# Fitting a helical minibinder to a Massilia tetratricopeptide repeat protein

The chemical problem at this site was how to cover exposed hydrophobic side chains while accommodating the charged groups, mostly acidic, scattered among them. The target was a tetratricopeptide repeat protein from Massilia, or possibly one domain of it, and the binder was a helical protein of 75 residues. All structures and binding effects here were model predictions, and experiments might show something different.

Target sequence: MALILDRQLDEAIFLECDAGATESDAGNFELAEKHYLKSWDMFPEPKFGWNSSQVRLYAISDFYLGWKKLEKALEWAMLVFKTELLEGDGTPQLKVGIIQFEMGNLDAAYAGFRDAFTISGKRTFQGFDKKYLNFYLAKAKEVK

Starting binder: MTKSEMRKLVFKIASDLVFAADEASKKGDLKRLKELLSTAESTVDKVAKTGLLISYDIMLRTPDMIASAIKRVES

The two are predicted to dock like this:
Amino acid sequence: MALILDRQLDEAIFLECDAGATESDAGNFELAEKHYLKSWDMFPEPKFGWNSSQVRLYAISDFYLGWKKLEKALEWAMLVFKTELLEGDGTPQLKVGIIQFEMGNLDAAYAGFRDAFTISGKRTFQGFDKKYLNFYLAKAKEVK
Amino acid sequence: MTKSEMRKLVFKIASDLVFAADEASKKGDLKRLKELLSTAESTVDKVAKTGLLISYDIMLRTPDMIASAIKRVES
């Protein structure tokens, strides 16, 4: 069960993350990285236990994915598993699967997509590129 | 509206709902919590129609957080 972060601190962390997103949109990836990493450093202990912890980790992972720093994107996505996970939510597994797919690691991608599908079905894939669900479904039929 | 302005607006809405729900939870006010949950769900629907909602917006998590608070009060 997630703790609720102090309101003023939660806003300060968000604003740092927003500055990162703004710099990333402008193509200033190294400056954006500085903002994103600072936003994570601002979390008090227990860093992974707050209501905002998971969404900030996703934001950092998505930033690295957009910058094509795939190994870093994966590292940050894996940290989500340390947070208070919602029961029946396969999103953490899906995000790992997506990054593995973009790295060309198709066996690992399939495993992540299968875990996500097992936990919360095809609904988990809504809002993401259809190629990921299509890849999973096609490969799942092959291995039957 | 810029992407930053949209992110800030969505964050403010979610933050107001989360902290109102935290206060209602401390009082054991189930009626208020259920009203806040309905508001959060409606707000997610409205933001989604703009096409600007992204996967890591705290607003997307806000209905689940309020639902969790309801379960804590009921237990």

Each design was made from, and compared with, the template, meaning the best binder up to that point.

## The two helical faces

The first design was F11Y/F19H, and the predicted verdict was an improved binder. Both positions lay on binder helix 1. Y11 kept the phenylalanine's packing against target D10, E11 and F14, and added hydrogen bonds to D10 and the E11 backbone. H19 rested on target I4 and R7, as F19 had.

Tyrosine plausibly suited a patch that offered both a ring to pack against and a carboxylate to bond with. However, the pose also shifted, with binder R61 gaining hydrogen bonds to target N51 and losing a salt bridge to D89, so neither edit could take sole credit. This became the template.

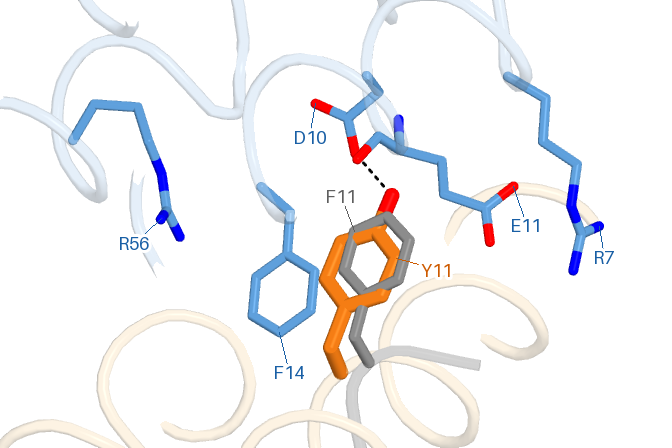
F11Y beside target R7, D10, E11, F14 and R56, with the old side chain gray, the new one orange and target residues blue. These views use one predicted model apiece and draw its polar contacts as dashes; the text counts only contacts that most of the models share.

With L53Y/R72P engineered into helix 3, the target was predicted to find the binder a looser partner. Position 53 made no lasting contact as either residue, while P72 gave up the arginine's packing on target M1. Proline lacks the backbone NH that a helix needs and may have disturbed this end of the binder. Neither edit was kept.

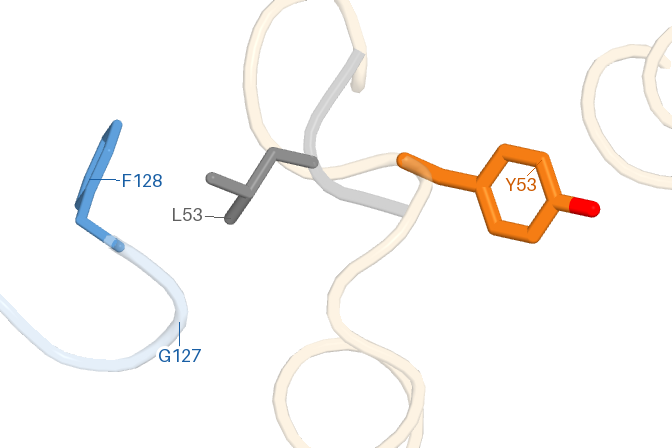
L53Y with target G127 and F128.

Altering the binder by S4D/K71R loosened its modelled grip. On helix 1, S4 had hydrogen-bonded to target D18, and aspartate put a negative charge beside that acid instead. Nearby, binder R7 lost its contacts with target A21 and T22. On helix 3, R71 formed a salt bridge with target E87, which lysine had only grazed. Repulsion at position 4 seemed the likelier problem, and the pair was dropped.

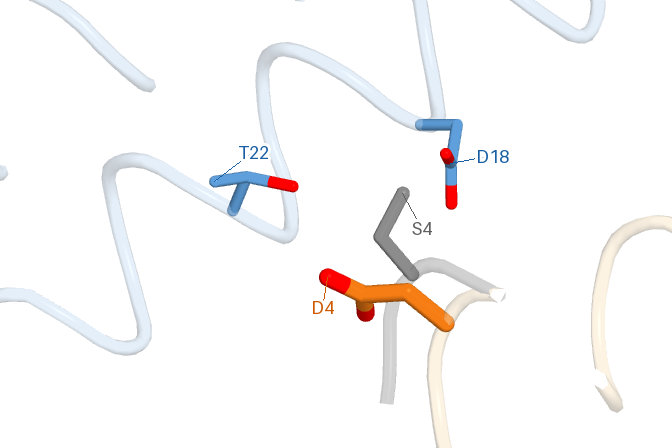
S4D with target D18 and T22.

For L53S/K71R, the computed verdict was a better binder. R71 again bridged to target E87, and S53 just brushed target D62, where leucine had made no regular contact. Binder A48 and L60 also gained packing on target Q126 and T91, respectively. Seeing K71R in an improved design strengthened the suspicion against S4D, without showing which edit helped here. Both joined the template.

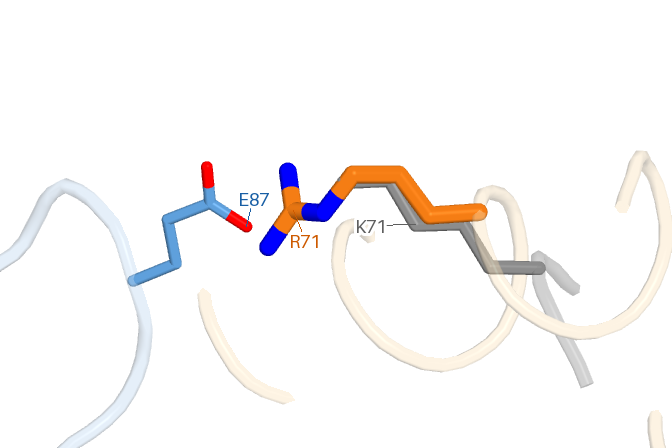
K71R with target E87.

## Helix 1 and the target's N-terminal segment

D22R alone was predicted to make a far looser partner. Both side chains packed on target I4, but binder H19 lost its own contact with I4, and more distant contacts with target N51 and Q126 went too. A long cation may have been unwelcome near target R7, although the contacts did not establish a cause. D22 stayed.

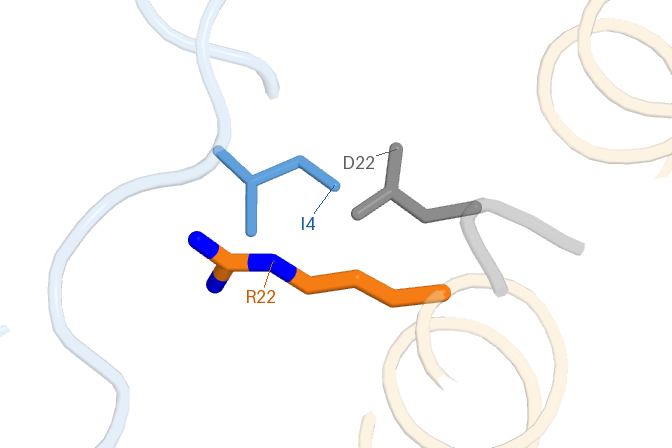
D22R with target I4.

R7G, another single edit, greatly loosened the predicted grip. Binder R7 had packed on target F14 and A21, formed salt bridges with D18 and D25, and hydrogen-bonded to T22. Glycine did none of this, the pose shifted, and binder S4 lost target D18. Arginine seemed well matched here, with its aliphatic stem on the hydrophobic residues and its charged tip among the acids. Glycine may also have weakened the helix. R7 was retained.

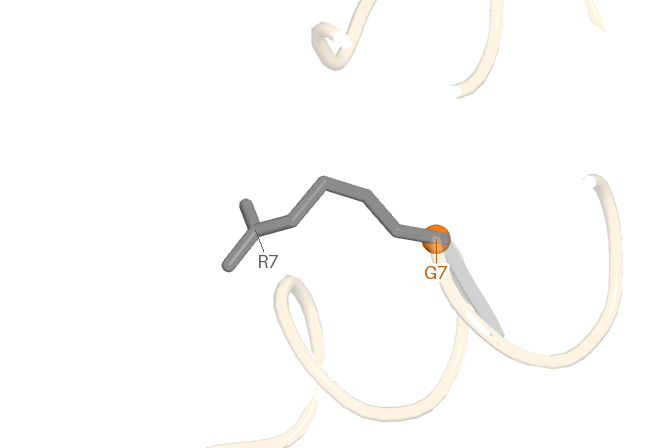
R7G, with the old binder laid onto the new pose and no target residue near enough to draw.

## The interface rim and central aromatic patch

The E41D/R71E variant was computed to be a roughly equivalent binder. On helix 2, D41 made a salt bridge with target R123, which glutamate had scarcely reached. E71, meanwhile, replaced the bridge to target E87 with a like-charge approach. Either the effects cancelled or neither pairing mattered much. The template stood.

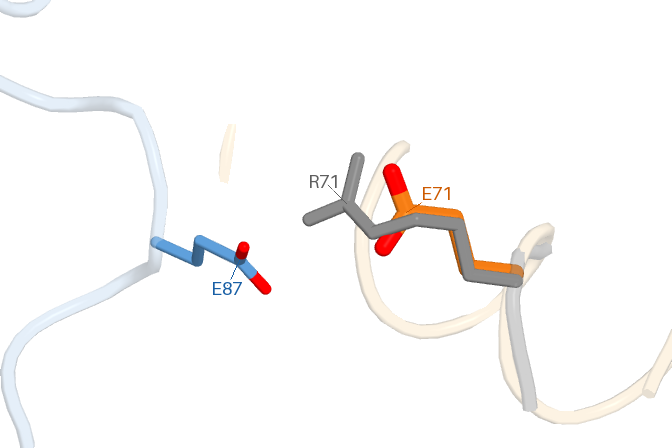
R71E with target E87.

Y11I/L60A was expected to give the target a much looser partner. I11 still packed on target F14 but lost tyrosine's contacts with D10 and E11, while A60 on helix 3 no longer reached target T91. The pose shifted, and binder R7 lost its hold on target F14 and D18. Isoleucine lacks both the ring and the hydroxyl, which probably mattered, though the edits were not separated. Both were discarded.

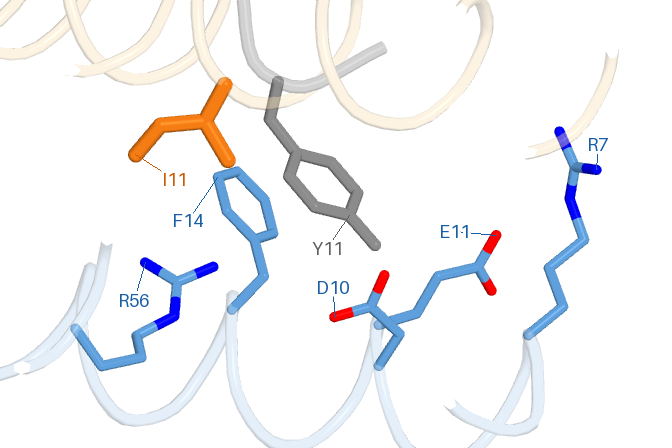
Y11I with target R7, D10, E11, F14 and R56.

H19E/I58F left the modelled grip much weaker. E19 exchanged packing on target I4 and R7 for a salt bridge to that arginine. On helix 3, I58 had packed on target F14, whereas F58 lay against V55, and binder R61 lost its bond to the target N51 backbone. The new charge pair may have been poor compensation for disturbed packing. Neither edit went forward.

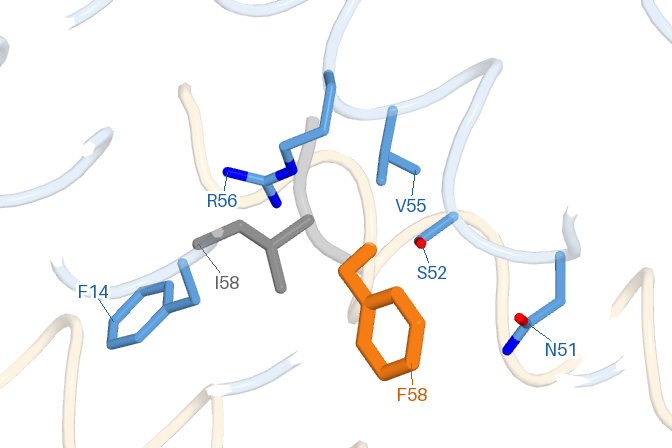
I58F with target F14, N51, S52, V55 and R56.

D45N/Y56N came out as an impaired binder in the prediction. On helix 2, N45 lost the aspartate's hydrogen bond to target Q126. On helix 3, Y56 had bonded to the Q126 backbone and packed on target G127 and F128. The smaller N56 instead met target Y58, A59 and D62, and binder D57 lost its salt bridge to target K95. Letting go of the Q126 loop was a plausible cost, and the template was unchanged.

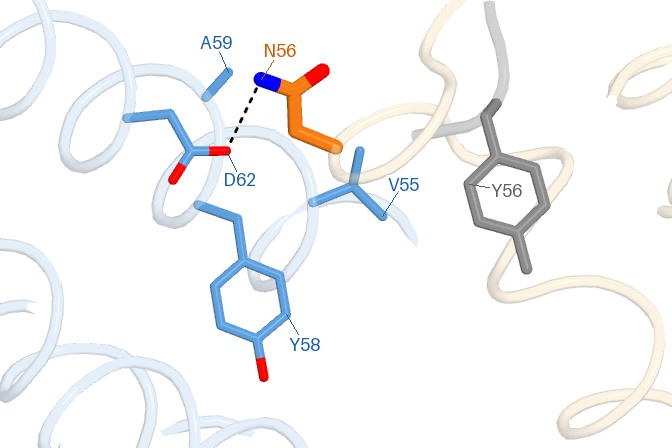
Y56N, with the old binder laid onto the new pose, beside target V55, Y58, A59 and D62.

## Helix 3 and its packing alongside helix 1

With P63K alone, the target was predicted to find a tighter partner. Neither residue made a persistent target contact, so the effect appeared indirect. Removing a proline from within helix 3 probably allowed a more regular helix. Consistent with that, binder I58 and R61 gained packing on target V55, and binder K8 reached target L15, although binder L60 lost its packing on T91. K63 entered the template.

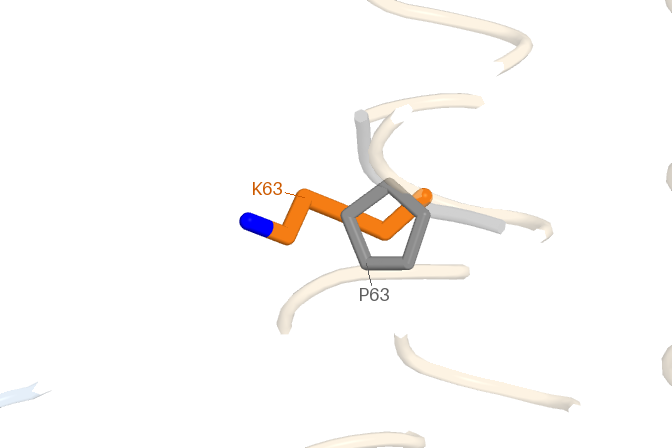
P63K, with no target residue near enough to draw.

The binder was next altered by K8F/Y11N, which loosened its computed grip. On helix 1, F8 kept lysine's packing on target F14 and L15 and added E11. N11 retained only target F14, losing both of tyrosine's hydrogen bonds, and binder I58 also lost F14. An aromatic ring at position 8 apparently could not replace the one at 11. The pair was set aside.

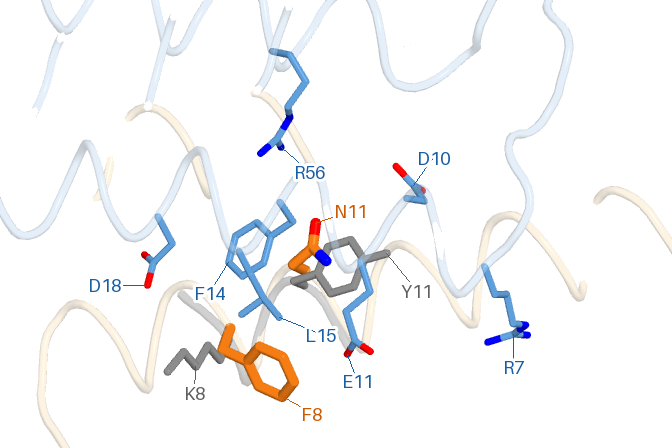
K8F/Y11N with target R7, D10, E11, F14, L15, D18 and R56.

For D16I/L60M, the predicted verdict was about equal binding. I16 on helix 1 gave up a salt bridge to target R7, and M60 only skimmed target T91, much as leucine now did. That bridge therefore looked dispensable, perhaps because exposed ion pairs compete with water. The template kept D16 and L60.

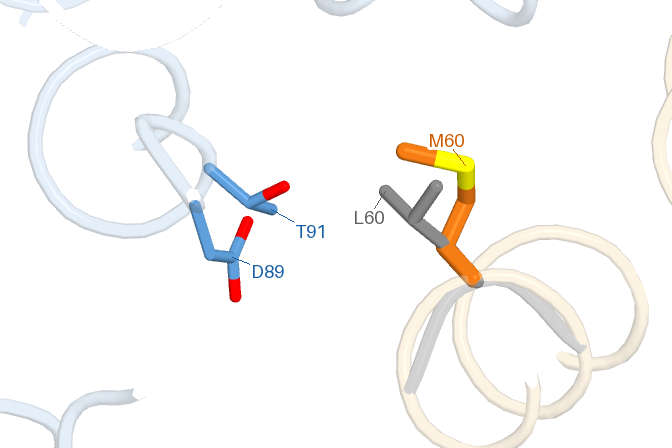
L60M with target D89 and T91.

Engineering in Y11E/A48R was predicted to yield a far looser partner. The new binder glutamate packed on target F14 and bridged to R56, but lost tyrosine's contacts with target D10 and E11. On helix 2, A48 had hardly met target Q126, while R48 made a backbone hydrogen bond to target R123. The binder adopted a different pose, so these contacts did not simply add to the old interface. An acid probably fitted poorly beside two target carboxylates, though the bulk of R48 could also have contributed. Neither was kept.

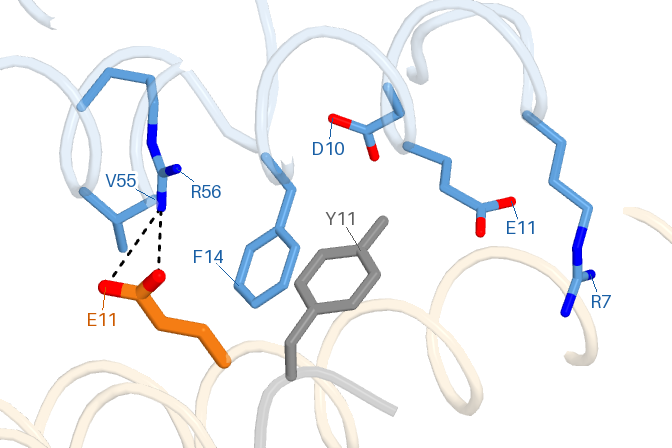
Y11E with target R7, D10, E11, F14, V55 and R56.

R7M/D57G sharply loosened the modelled grip. M7 held none of the arginine's contacts, suggesting that length without charge was insufficient. On helix 3, D57 had packed on target Y58 and bridged to K95, despite lying near the acidic D62. Glycine lost those interactions and merely grazed target L86 and D89. The pose shifted, as with R7G, although a glycine within helix 3 may have added to the damage. The template stood.

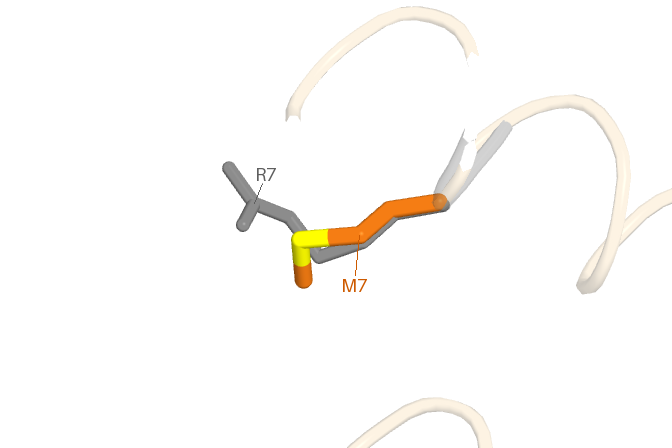
R7M, with the old binder laid onto the new pose and no target residue near enough to draw.

## Side chains flanking the core

K8A/D45H was computed to be an essentially equivalent binder. A8 kept only a faint contact with target F14, where lysine had packed on F14 and L15. H45 lost the salt bridge that D45 made to target R123 in this template. Both interactions seemed expendable, but the edits were not adopted.

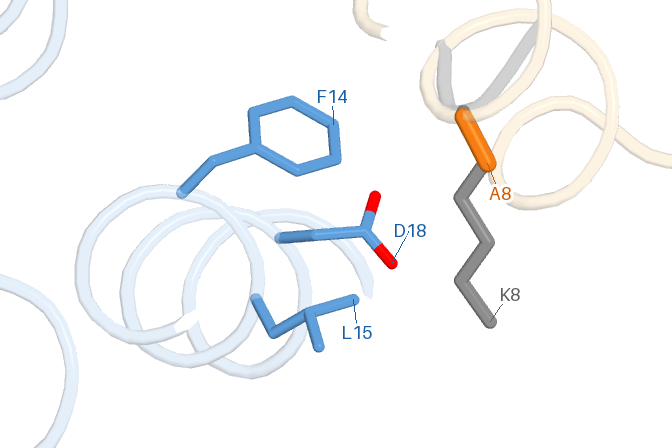
K8A with target F14, L15 and D18.

Given H19L/L60V, the target was expected to find a largely unchanged partner. L19 still packed on target R7, though no longer on I4, and V60 remained marginal at target T91. Histidine was thus apparently not essential at 19, hinting that tyrosine mattered more in the first design. The template was left as it was.

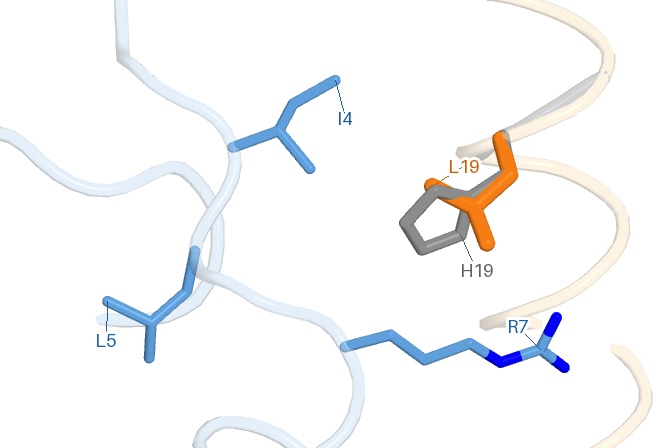
H19L with target I4, L5 and R7.

T43V/D64F kept the predicted grip about where it had been. Position 43, on helix 2, made no sustained target contact either way. On helix 3, F64 preserved packing on target L86, added G88 and D89, and removed the like-charge approach to D89. The contacts did not explain why this brought no clear gain, and neither edit was retained.

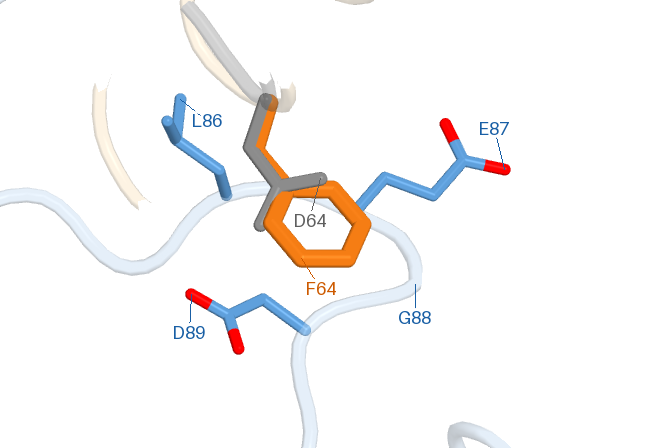
D64F with target L86, E87, G88 and D89.

## What this target favored

The best design overall carried F11Y/F19H/L53S/P63K/K71R. It was predicted to bind far better than the starting binder, with a confidently modelled interface.

Final binder: MTKSEMRKLVYKIASDLVHAADEASKKGDLKRLKELLSTAESTVDKVAKTGLSISYDIMLRTKDMIASAIRRVES

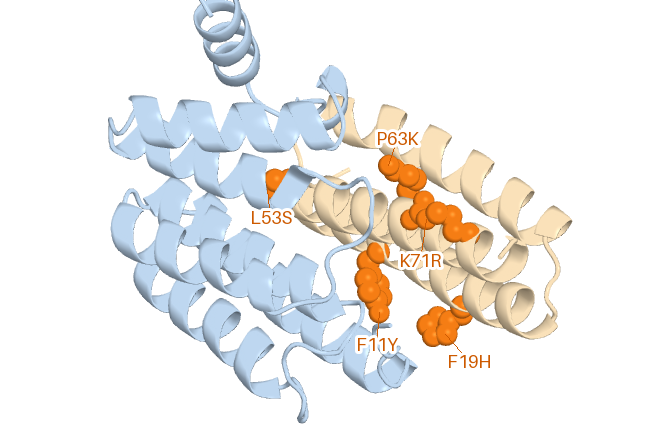
The final complex, with the target pale blue, the binder pale orange and side chains that differ from the start shown as orange spheres.

The predictions favored two anchors on binder helix 1. One was arginine at 7, reaching across target F14 to D18, T22 and D25. The other was tyrosine at 11, packing on target F14 and hydrogen-bonding to D10 and E11, although its replacements were only tried alongside other edits. Around them, the models preferred serine at 4, aspartate at 22 and an uncharged packing residue at 19.

On helix 3, the favored design had lysine in place of proline at 63, isoleucine at 58 against target F14 and V55, and aspartate at 57 beside target K95. It also kept Y56, and R61, which was never edited, bonded to target N51, Q54 and E84. Binder positions 8, 16, 41, 43, 45, 60, 64 and 71 each accepted at least one substitution with little predicted change.

The predictions argued against an acid facing target D18, arginine at binder position 22, proline or glycine in the contacting helices, and giving up either anchor for a new contact elsewhere.